# Edits to a minibinder against a Marinobacter HTH araC/xylS-type protein

The target was the HTH araC/xylS-type domain-containing protein from Marinobacter sp. C1S70.

Target sequence: MPLKGSPAPKSEANLEFLVARTRCHRKPGNLEADETAMQVRELIMSQPGRPCNTENIARRLDISPRTLRQHLASAGTSFRELRNEIRESFATLYLKDTNVPLESISEKLGFSDQAGFTKAYRSWTGTTPGDVRRQARSKK

Starting minibinder sequence: MYEINKLIIGAYANSLMLSSKILKSGDNSDIAQAMLEYLADERSVLFKLYLAAPEEIEKERRQ

Structure prediction before any mutation:
């Protein structure tokens, strides 16, 4: 979906190039593993504040936890990596695009408290939630 | 979750997957950087749509 205020998508050709490059890096026999990684992302995103683990996700996908771990490894990732990827992405957008308080963001993303959220966010991004929000808002 | 939310979630997850593959590929070209920026902007739009979507799932589960 093109963004409002964007002219004709000037990077649409770049997107097609990147998609084709991503497909060229896909190994034969990894299609099921890549689909599994996408399904895991979607399940995490549908309930981002709920505790989840490989056992719960495997049950929802109707596969064993061992098979889930094998598919994610074949896709070059892990459950922890996918969860952190999503948590970081959502956190950054809450910080930049909303006025939701840091404590509430922490709860929405399933952290026990704001301190745990801050530590995790710093480990992922190298900066703090407070600084990201302040910088986003100081651009007026 | 509404069907619209499912489509938004799918598009967001795909955007994240593509960004991850670019980063893991080690491609530092201007094109790769432009695509990462495009994908990040896409997620910002999708996130706003996700937050605006109405939520009626609880009512339907008990009827």
């Amino acid at each position: 979906m093109p963004l409002k205020g964007s002219p004709a998508p000037k990077s649409e050709a770049n997107l097609e190039f990147l998609v084709a490059r991503t497909r060229c890096h896909r190994k034969p026999g990894n299609l099921e593993a890549d689909e599994t990684a996408m399904q895991v992302r979607e399940l995490i995103m549908s309930q981002p504040g709920r505790p989840c683990n490989t056992e719960n996700i495997a049950r929802r996908l109707d596969i064993s936890p061992r098979t889930l771990r094998q598919h994610l490894a074949s896709a070059g990732t892990s459950f922890r990596e996918l969860r952190n990827e999503i948590r970081e992405s959502f956190a950054t957008l809450y910080l930049k695009d909303t006025n939701v308080p840091l404590e509430s963001i922490s709860e929405k993303l399933g952290f026990s408290d704001q301190a745990g959220f801050t530590k995790a966010y710093r480990s992922w991004t190298g900066t703090t939630p407070g600084d990201v929000r302040r910088q986003a808002r100081s651009k007026k | 979750m509404y069907e619209i939310n499912k489509l938004i979630i799918g598009a967001y997850a795909n955007s994240l997957m593509l960004s991850s593959k670019i980063l893991k590929s080690g491609d530092n070209s201007d094109i790769a950087q432009a695509m990462l920026e495009y994908l990040a902007d896409e997620r910002s739009v999708l996130f706003k749509l996700y937050l605006a979507a109405p939520e009626e799932i609880e009512k339907e589960r008990r009827q």

All structures and outcomes described here were computed by a predictive model, and binding was never measured.

## Trial 1: S44K

The starting sequence served as the first working design, the standard against which an edit was judged. In its second helix, Ser44 formed a hydrogen bond with the target's Asp97. S44K replaced this short hydroxyl side chain with a long, positively charged one.

Predicted affinity was essentially unchanged, and the edit was not kept. Lys44 lay against Asp97 and formed a salt bridge with it, while the binder shifted on the target. An exposed salt bridge must compete with water and restrain a flexible side chain, which may explain why it offered no advantage over the serine's bond.

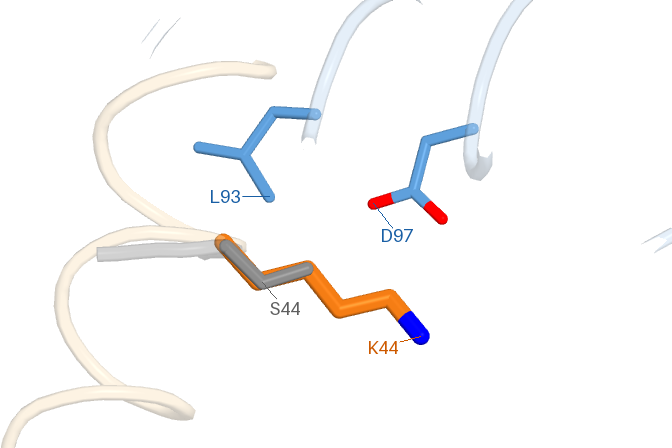
S44K near target Leu93 and Asp97, with the old side chain in gray, the new one in orange and the target's residues in blue. Each close-up shows one of several predicted models, with close polar atoms joined by dashes; the discussion ignores those that don't recur across predictions.

## Trial 2: S44N

S44N exchanged the same serine, the binder's hydrogen-bonding partner for target Asp97, for a neutral amide.

The modelled interaction got weaker, so Ser44 stayed. Asn44 preserved a hydrogen bond to Asp97 and also touched target Leu93, again with a shift in the binder's placement. These contacts did not explain the decline, though they showed that a bond to Asp97 was not enough to make side chains interchangeable here.

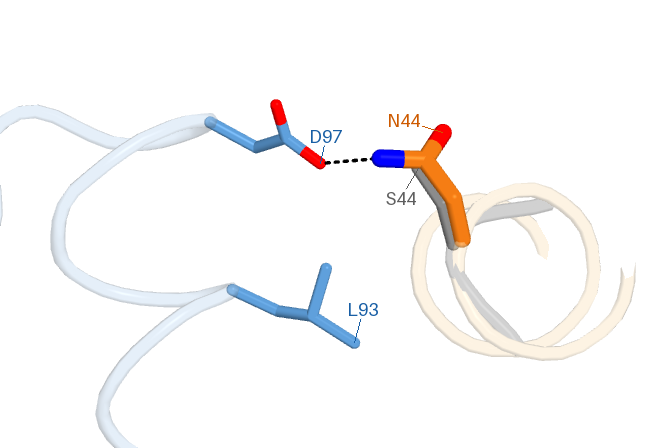
S44N beside target Leu93 and Asp97.

## Trial 3: Y12F + A34G

Tyr12, in the binder's first helix, rested on target Met45, Ser89, Phe90 and Leu93 and hydrogen-bonded to Ser89. Y12F removed its hydroxyl. A34G removed the methyl group of a second-helix alanine that had no consistent contact with the target.

The pair ranked far lower and was discarded. The model could not place the variant with confidence, leaving no new contacts to interpret. Phenylalanine has no side-chain donor for Ser89, and glycine tends to destabilize helices, so either edit or both could have been responsible.

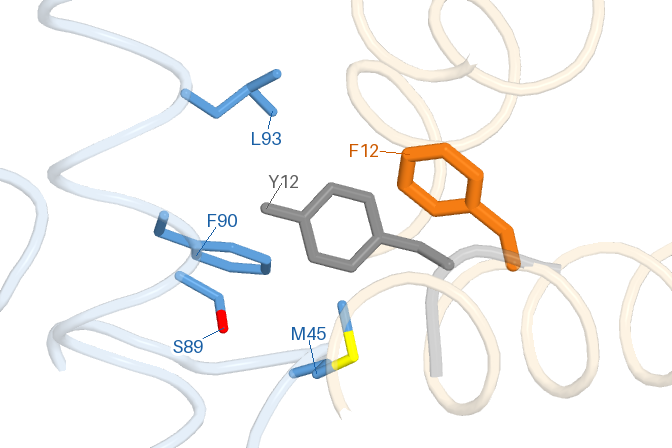
Y12F with target Met45, Ser89, Phe90 and Leu93.

## Trial 4: Y12G + K21M

Y12G removed the entire tyrosine side chain that covered target Met45, Phe90 and Leu93 and bonded to Ser89. K21M put an uncharged residue in place of a first-helix lysine that only grazed target Asp34.

Predicted affinity fell sharply, and neither edit was retained. No reliable binding arrangement emerged. Stripping a large ring from a hydrophobic patch, and leaving a flexible glycine in the helix, seemed the likelier cause, although the effect of K21M was not separated from it.

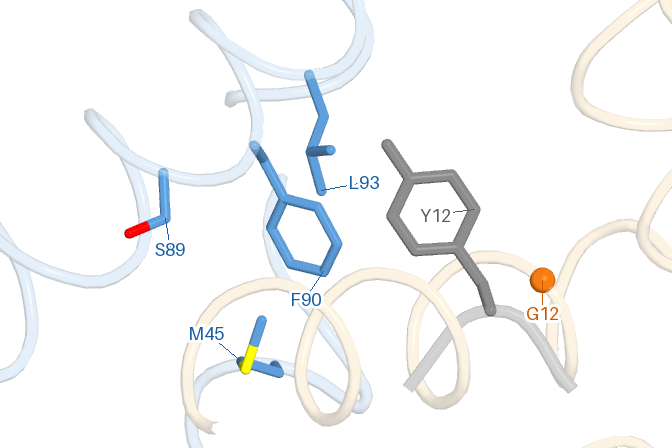
Y12G with target Met45, Ser89, Phe90 and Leu93.

## Trial 5: P54N

Pro54, in the binder's second helix, made no lasting contact with the target. P54N changed it to asparagine.

This edit was expected to enhance affinity, and it entered the working design. Asn54 made no lasting contact either, so the interface offered no direct explanation. Proline restricts the backbone and lacks the amide hydrogen used in helical hydrogen bonds. Replacing it may have let the helix settle into a more suitable shape.

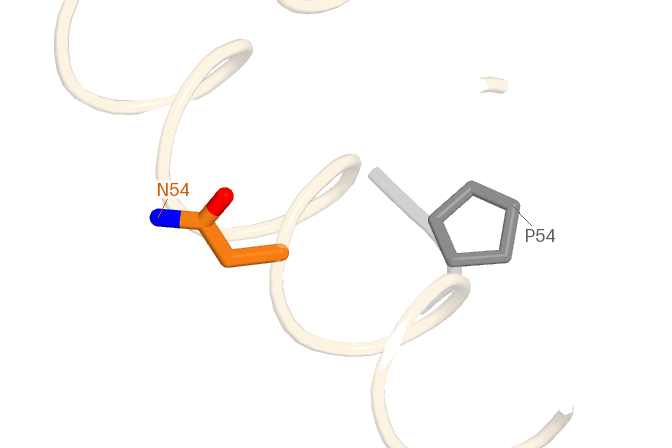
P54N, with no target residue close enough to be drawn.

## Trial 6: N14F + K24Y

Both edits introduced aromatic rings into the binder's first helix. N14F replaced an asparagine that lightly brushed target Met38. K24Y replaced a lysine that formed a salt bridge with target Glu81 and a hydrogen bond to the backbone of Gly76, in a target loop.

The modelled interaction became much weaker, and the working design stood. The variant's position on the target was too uncertain for contacts to be assigned. Tyrosine could not have reproduced the charge pairing with Glu81, a plausible cost, but the added bulk at position 14 might also have interfered.

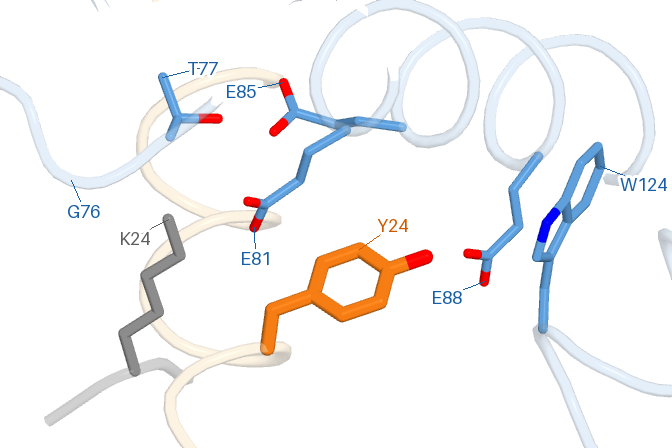
K24Y among target residues including Gly76, Thr77, Glu81 and Glu85.

## Trial 7: Y50W

Tyr50, in the binder's second helix, leaned on target Phe90 and hydrogen-bonded to the backbone of Met45. Y50W substituted a larger ring system with a differently placed donor.

The variant ranked lower, and tyrosine was retained. Trp50 still met Phe90 but made no bond to Met45. The indole apparently gave up a polar contact without finding any new partner to compensate, although a poorer fit of the larger ring could also have contributed.

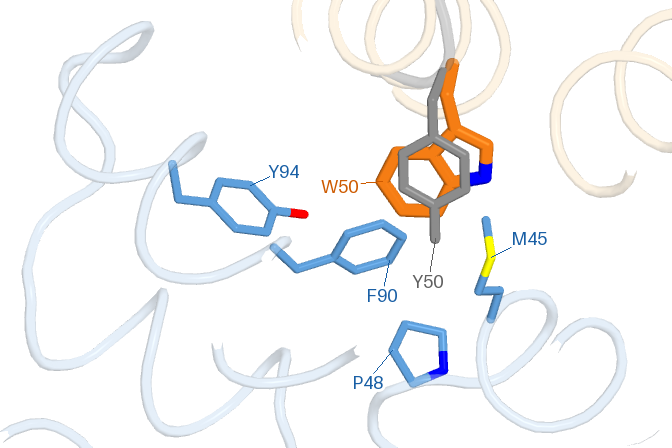
Y50W near target Met45, Pro48, Phe90 and Tyr94.

## Trial 8: A13Y + F47W

A13Y enlarged a first-helix alanine that sat against target Met38 and Arg41. F47W enlarged a second-helix phenylalanine nestled among target Phe90, Leu93 and Tyr94.

Together they were expected to reduce affinity greatly, and both were dropped. The prediction yielded no dependable complex. Since both original side chains already touched the target, crowding was a reasonable suspicion, particularly for the jump from a methyl group to a phenol ring. Neither edit was tested alone.

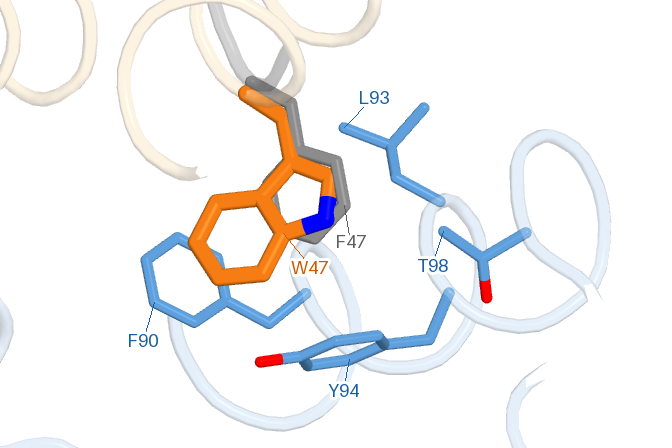
F47W with target Phe90, Leu93, Tyr94 and Thr98.

## Trial 9: N5R + Y12W

N5R placed arginine at a first-helix position with no regular target contact. Y12W put an indole in place of the binder's tyrosine that lay over target Met45, Ser89, Phe90 and Leu93 and bonded to Ser89.

Predicted affinity rose, and both edits were carried forward alongside P54N. Trp12 covered Met45, Phe90 and Leu93 and kept a hydrogen bond to Ser89, while Arg5 found no steady partner. The binder's second helix also changed its contacts: Phe47 left Phe90 and reached Asp97 and Thr98, and Tyr50 lost its bond to the Met45 backbone, which was evidently dispensable in this setting.

Tryptophan combines a broad nonpolar face with a hydrogen-bond donor, a good match for a greasy patch bordered by a serine. That made Y12W the more obvious source of the gain, but a contribution from N5R could not be excluded.

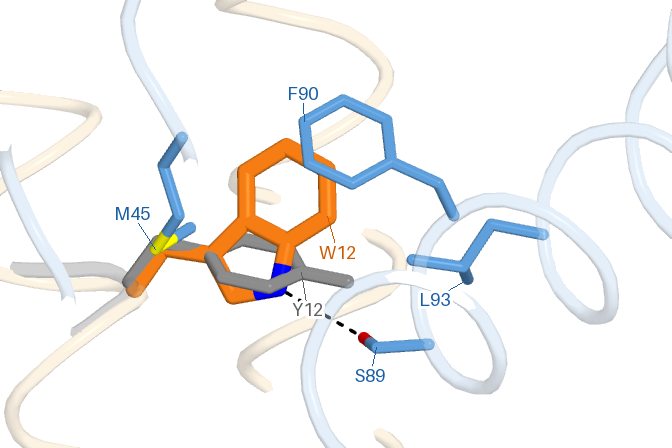
Y12W against target Met45, Ser89, Phe90 and Leu93.

## Trial 10: W12T

W12T replaced the binder's new tryptophan, with its contacts to target Met45, Phe90 and Leu93 and its bond to Ser89, by a small residue bearing a hydroxyl.

The result was a steep fall in predicted affinity, and Trp12 remained. Thr12 reached only Met45, and the binder's Phe47 lost touch with target Thr98. Threonine was probably too short either to cover the patch or to bring its hydroxyl to Ser89. As a single edit, this gave direct evidence of how much the side chain at position 12 mattered to the prediction.

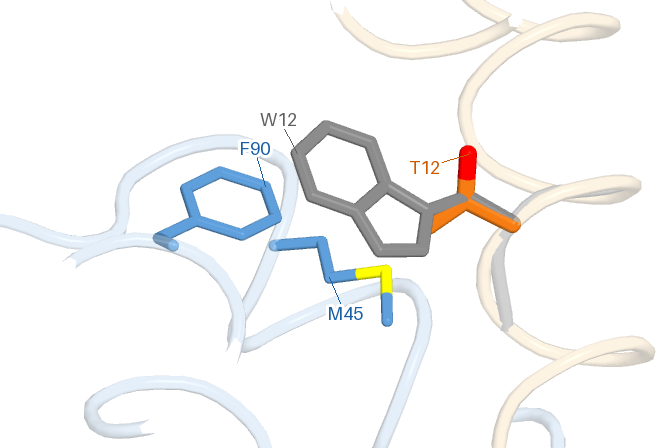
W12T near target Met45 and Phe90.

## Trial 11: L16E + S20P

The binder's Leu16, one helical turn from Trp12, lay against target Glu85 and Ser89. Ser20, a turn further along, only skimmed target Arg41 and Glu85. L16E introduced a negative charge and S20P a proline.

This combination ranked much lower and was set aside. Glu16 hydrogen-bonded to Ser89, and Pro20 had no persistent contact. The binder shifted: Trp12 lost its own bond to Ser89, Ala13 and Met17 parted from target Arg41, and Lys48 came against target Asp97. Repulsion between Glu16 and Glu85, distortion of the helix by proline, or both could have unseated the first helix.

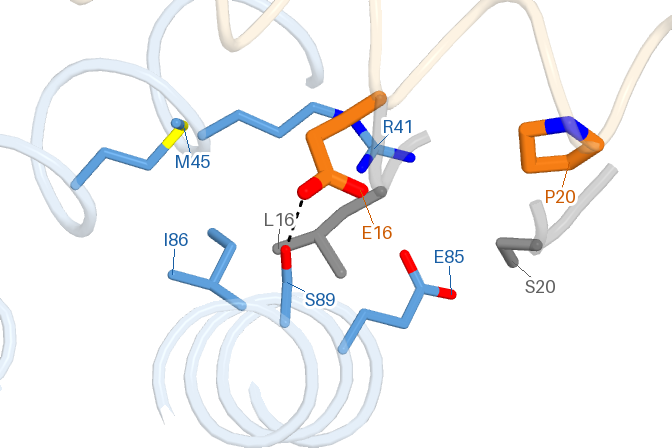
L16E + S20P with target Arg41, Met45, Glu85, Ile86 and Ser89.

## Trial 12: I9L

Ile9, in the binder's first helix, touched target Glu42, Met45 and Ser46. I9L kept its size and nonpolar character but moved the branch point.

The modelled interaction was about as strong as before, and the working design kept isoleucine. Leu9 contacted only Met45. This suggested that hydrophobic cover of Met45 was the useful part of the position's role, with Glu42 and Ser46 contributing less.

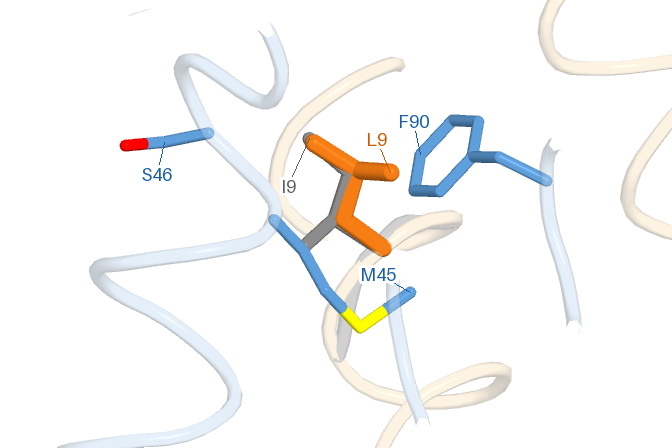
I9L near target Met45, Ser46 and Phe90.

## Trial 13: L16K

L16K placed a positive charge at the binder position where leucine met target Glu85 and Ser89.

Predicted affinity dropped markedly, and the edit was rejected. Lys16 lay along Glu85 without forming a salt bridge and hydrogen-bonded to Ser89. The binder's Trp12 still touched Ser89 but no longer bonded to it. Elsewhere, Met17 lost target Arg41 and Lys24 lost its salt bridge with target Glu81, though Phe47 regained target Phe90.

Variants with either charge at position 16 had now bonded to Ser89 while Trp12 ceased to do so. The site appeared to favor nonpolar packing despite its polar neighbors.

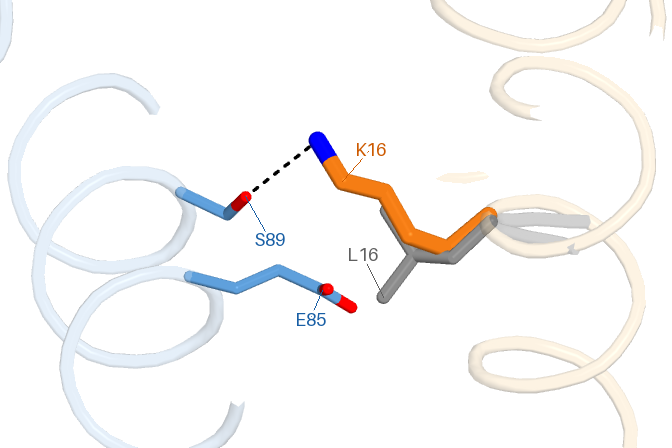
L16K beside target Glu85 and Ser89.

## Trial 14: F47M + Y50L

Two aromatic residues in the binder's second helix became aliphatic. F47M replaced the ring that contacted target Leu93, Tyr94, Asp97 and Thr98, and Y50L replaced the one resting on target Phe90.

A large reduction in affinity was predicted, so both rings stayed. The binder adopted a different placement, with Met47 on Met45, Ser89, Phe90 and Leu93, and Leu50 on Met45 and Phe90. Both had moved onto the patch that Trp12 occupied in the working design. The flat rings may have helped hold the helix in register, although their separate roles were unresolved.

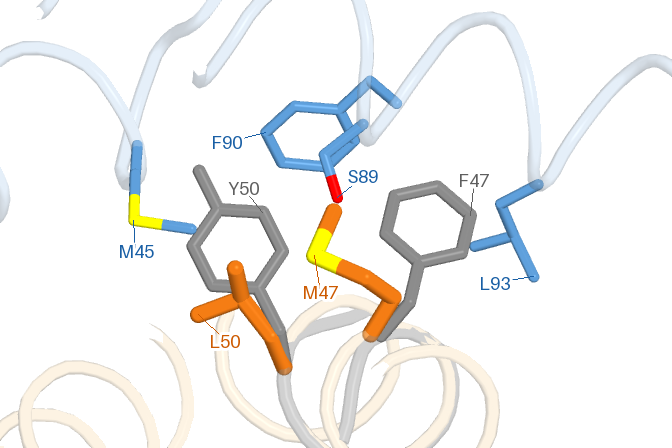
F47M + Y50L with target Met45, Ser89, Phe90 and Leu93.

## Trial 15: G10A

Gly10, in the binder's first helix, made only glancing contact with target Met38 and Glu42. G10A added a methyl group.

The variant ranked about level with the working design and was not adopted. Ala10 made the same marginal contacts. There seemed to be room for the methyl but little for it to grip, and alanine's greater helix propensity brought no evident benefit.

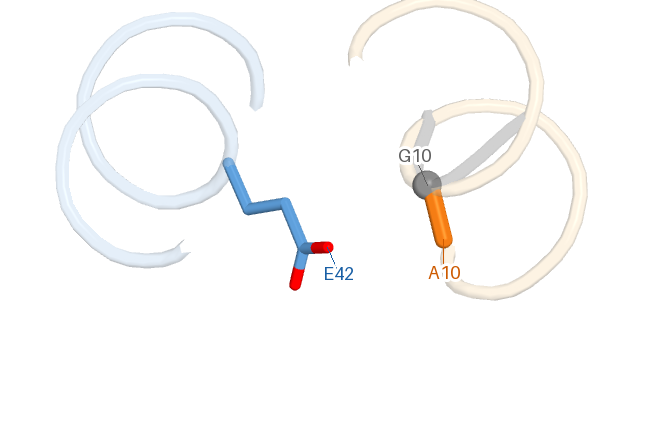
G10A near target Glu42.

## Trial 16: L16V

L16V shortened the binder's leucine that lay against target Glu85 and Ser89, while keeping the position nonpolar.

The modelled interaction weakened greatly, and Leu16 was kept. Val16 touched Glu85 and Ile86 but no longer Ser89. Valine is shorter and branches next to the backbone, which suits helices less well. Taken with the glutamate and lysine variants, this suggested that the site required leucine's reach and shape as well as its lack of charge.

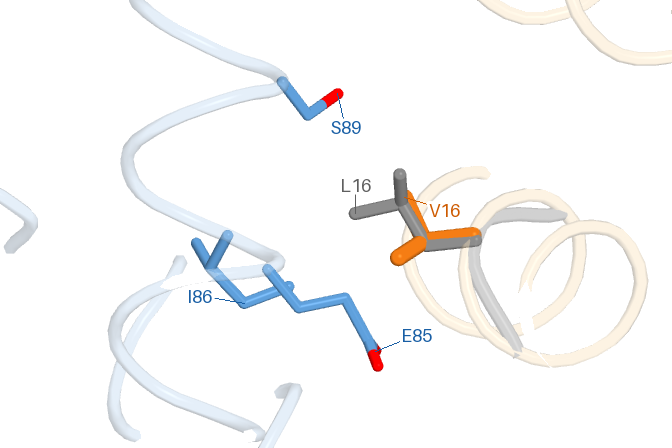
L16V with target Glu85, Ile86 and Ser89.

## The final design

The best design was the one reached in trial 9, carrying N5R + Y12W + P54N. It ranked far higher than the starting minibinder, and its interface was predicted with confidence.

Final sequence: MYEIRKLIIGAWANSLMLSSKILKSGDNSDIAQAMLEYLADERSVLFKLYLAANEEIEKERRQ

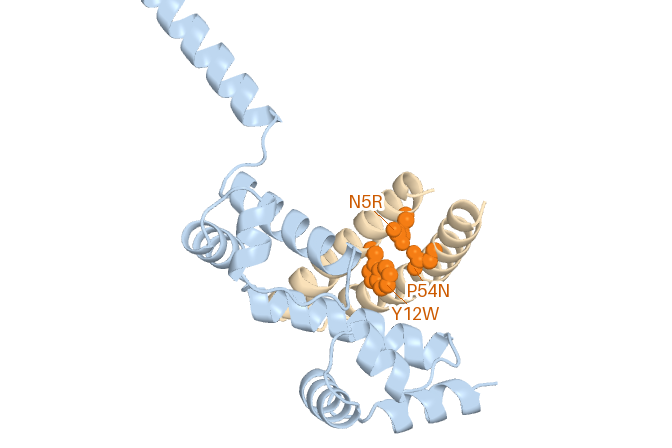
The whole final complex, with the target in pale blue, the binder in pale orange and the side chains changed by N5R + Y12W + P54N as orange spheres.

## What the predictions favored against this target

The predictions favored a large aromatic residue with a hydrogen-bond donor at binder position 12, covering target Met45, Phe90 and Leu93 and bonding to Ser89. Tryptophan served in the best design, and tyrosine made similar contacts. Leucine was preferred at position 16, against Glu85 and Ser89, while position 9 accepted isoleucine or leucine over Met45.

The rest of the first helix was supported by a small Ala13 against target Arg41, Met17 against Met38 and Arg41, and a positive Lys24 engaging Glu81 and the Gly76 backbone. On the second helix, the favored arrangement had Phe47 against target Leu93, Tyr94, Asp97 and Thr98, Tyr50 against Phe90, and serine, or equally lysine, at position 44 facing Asp97. The evidence for positions 13, 24 and 47 came from paired edits, and Met17 was never varied. Away from the interface, asparagine was preferred to proline at position 54.

The changes to avoid, by these predictions, were a small side chain at position 12, a charged or shorter one at 16, asparagine at 44, tryptophan at 50, and removal of both rings at 47 and 50. Variants that brought glycine or proline into a helix also ranked far lower, though always in company with another edit.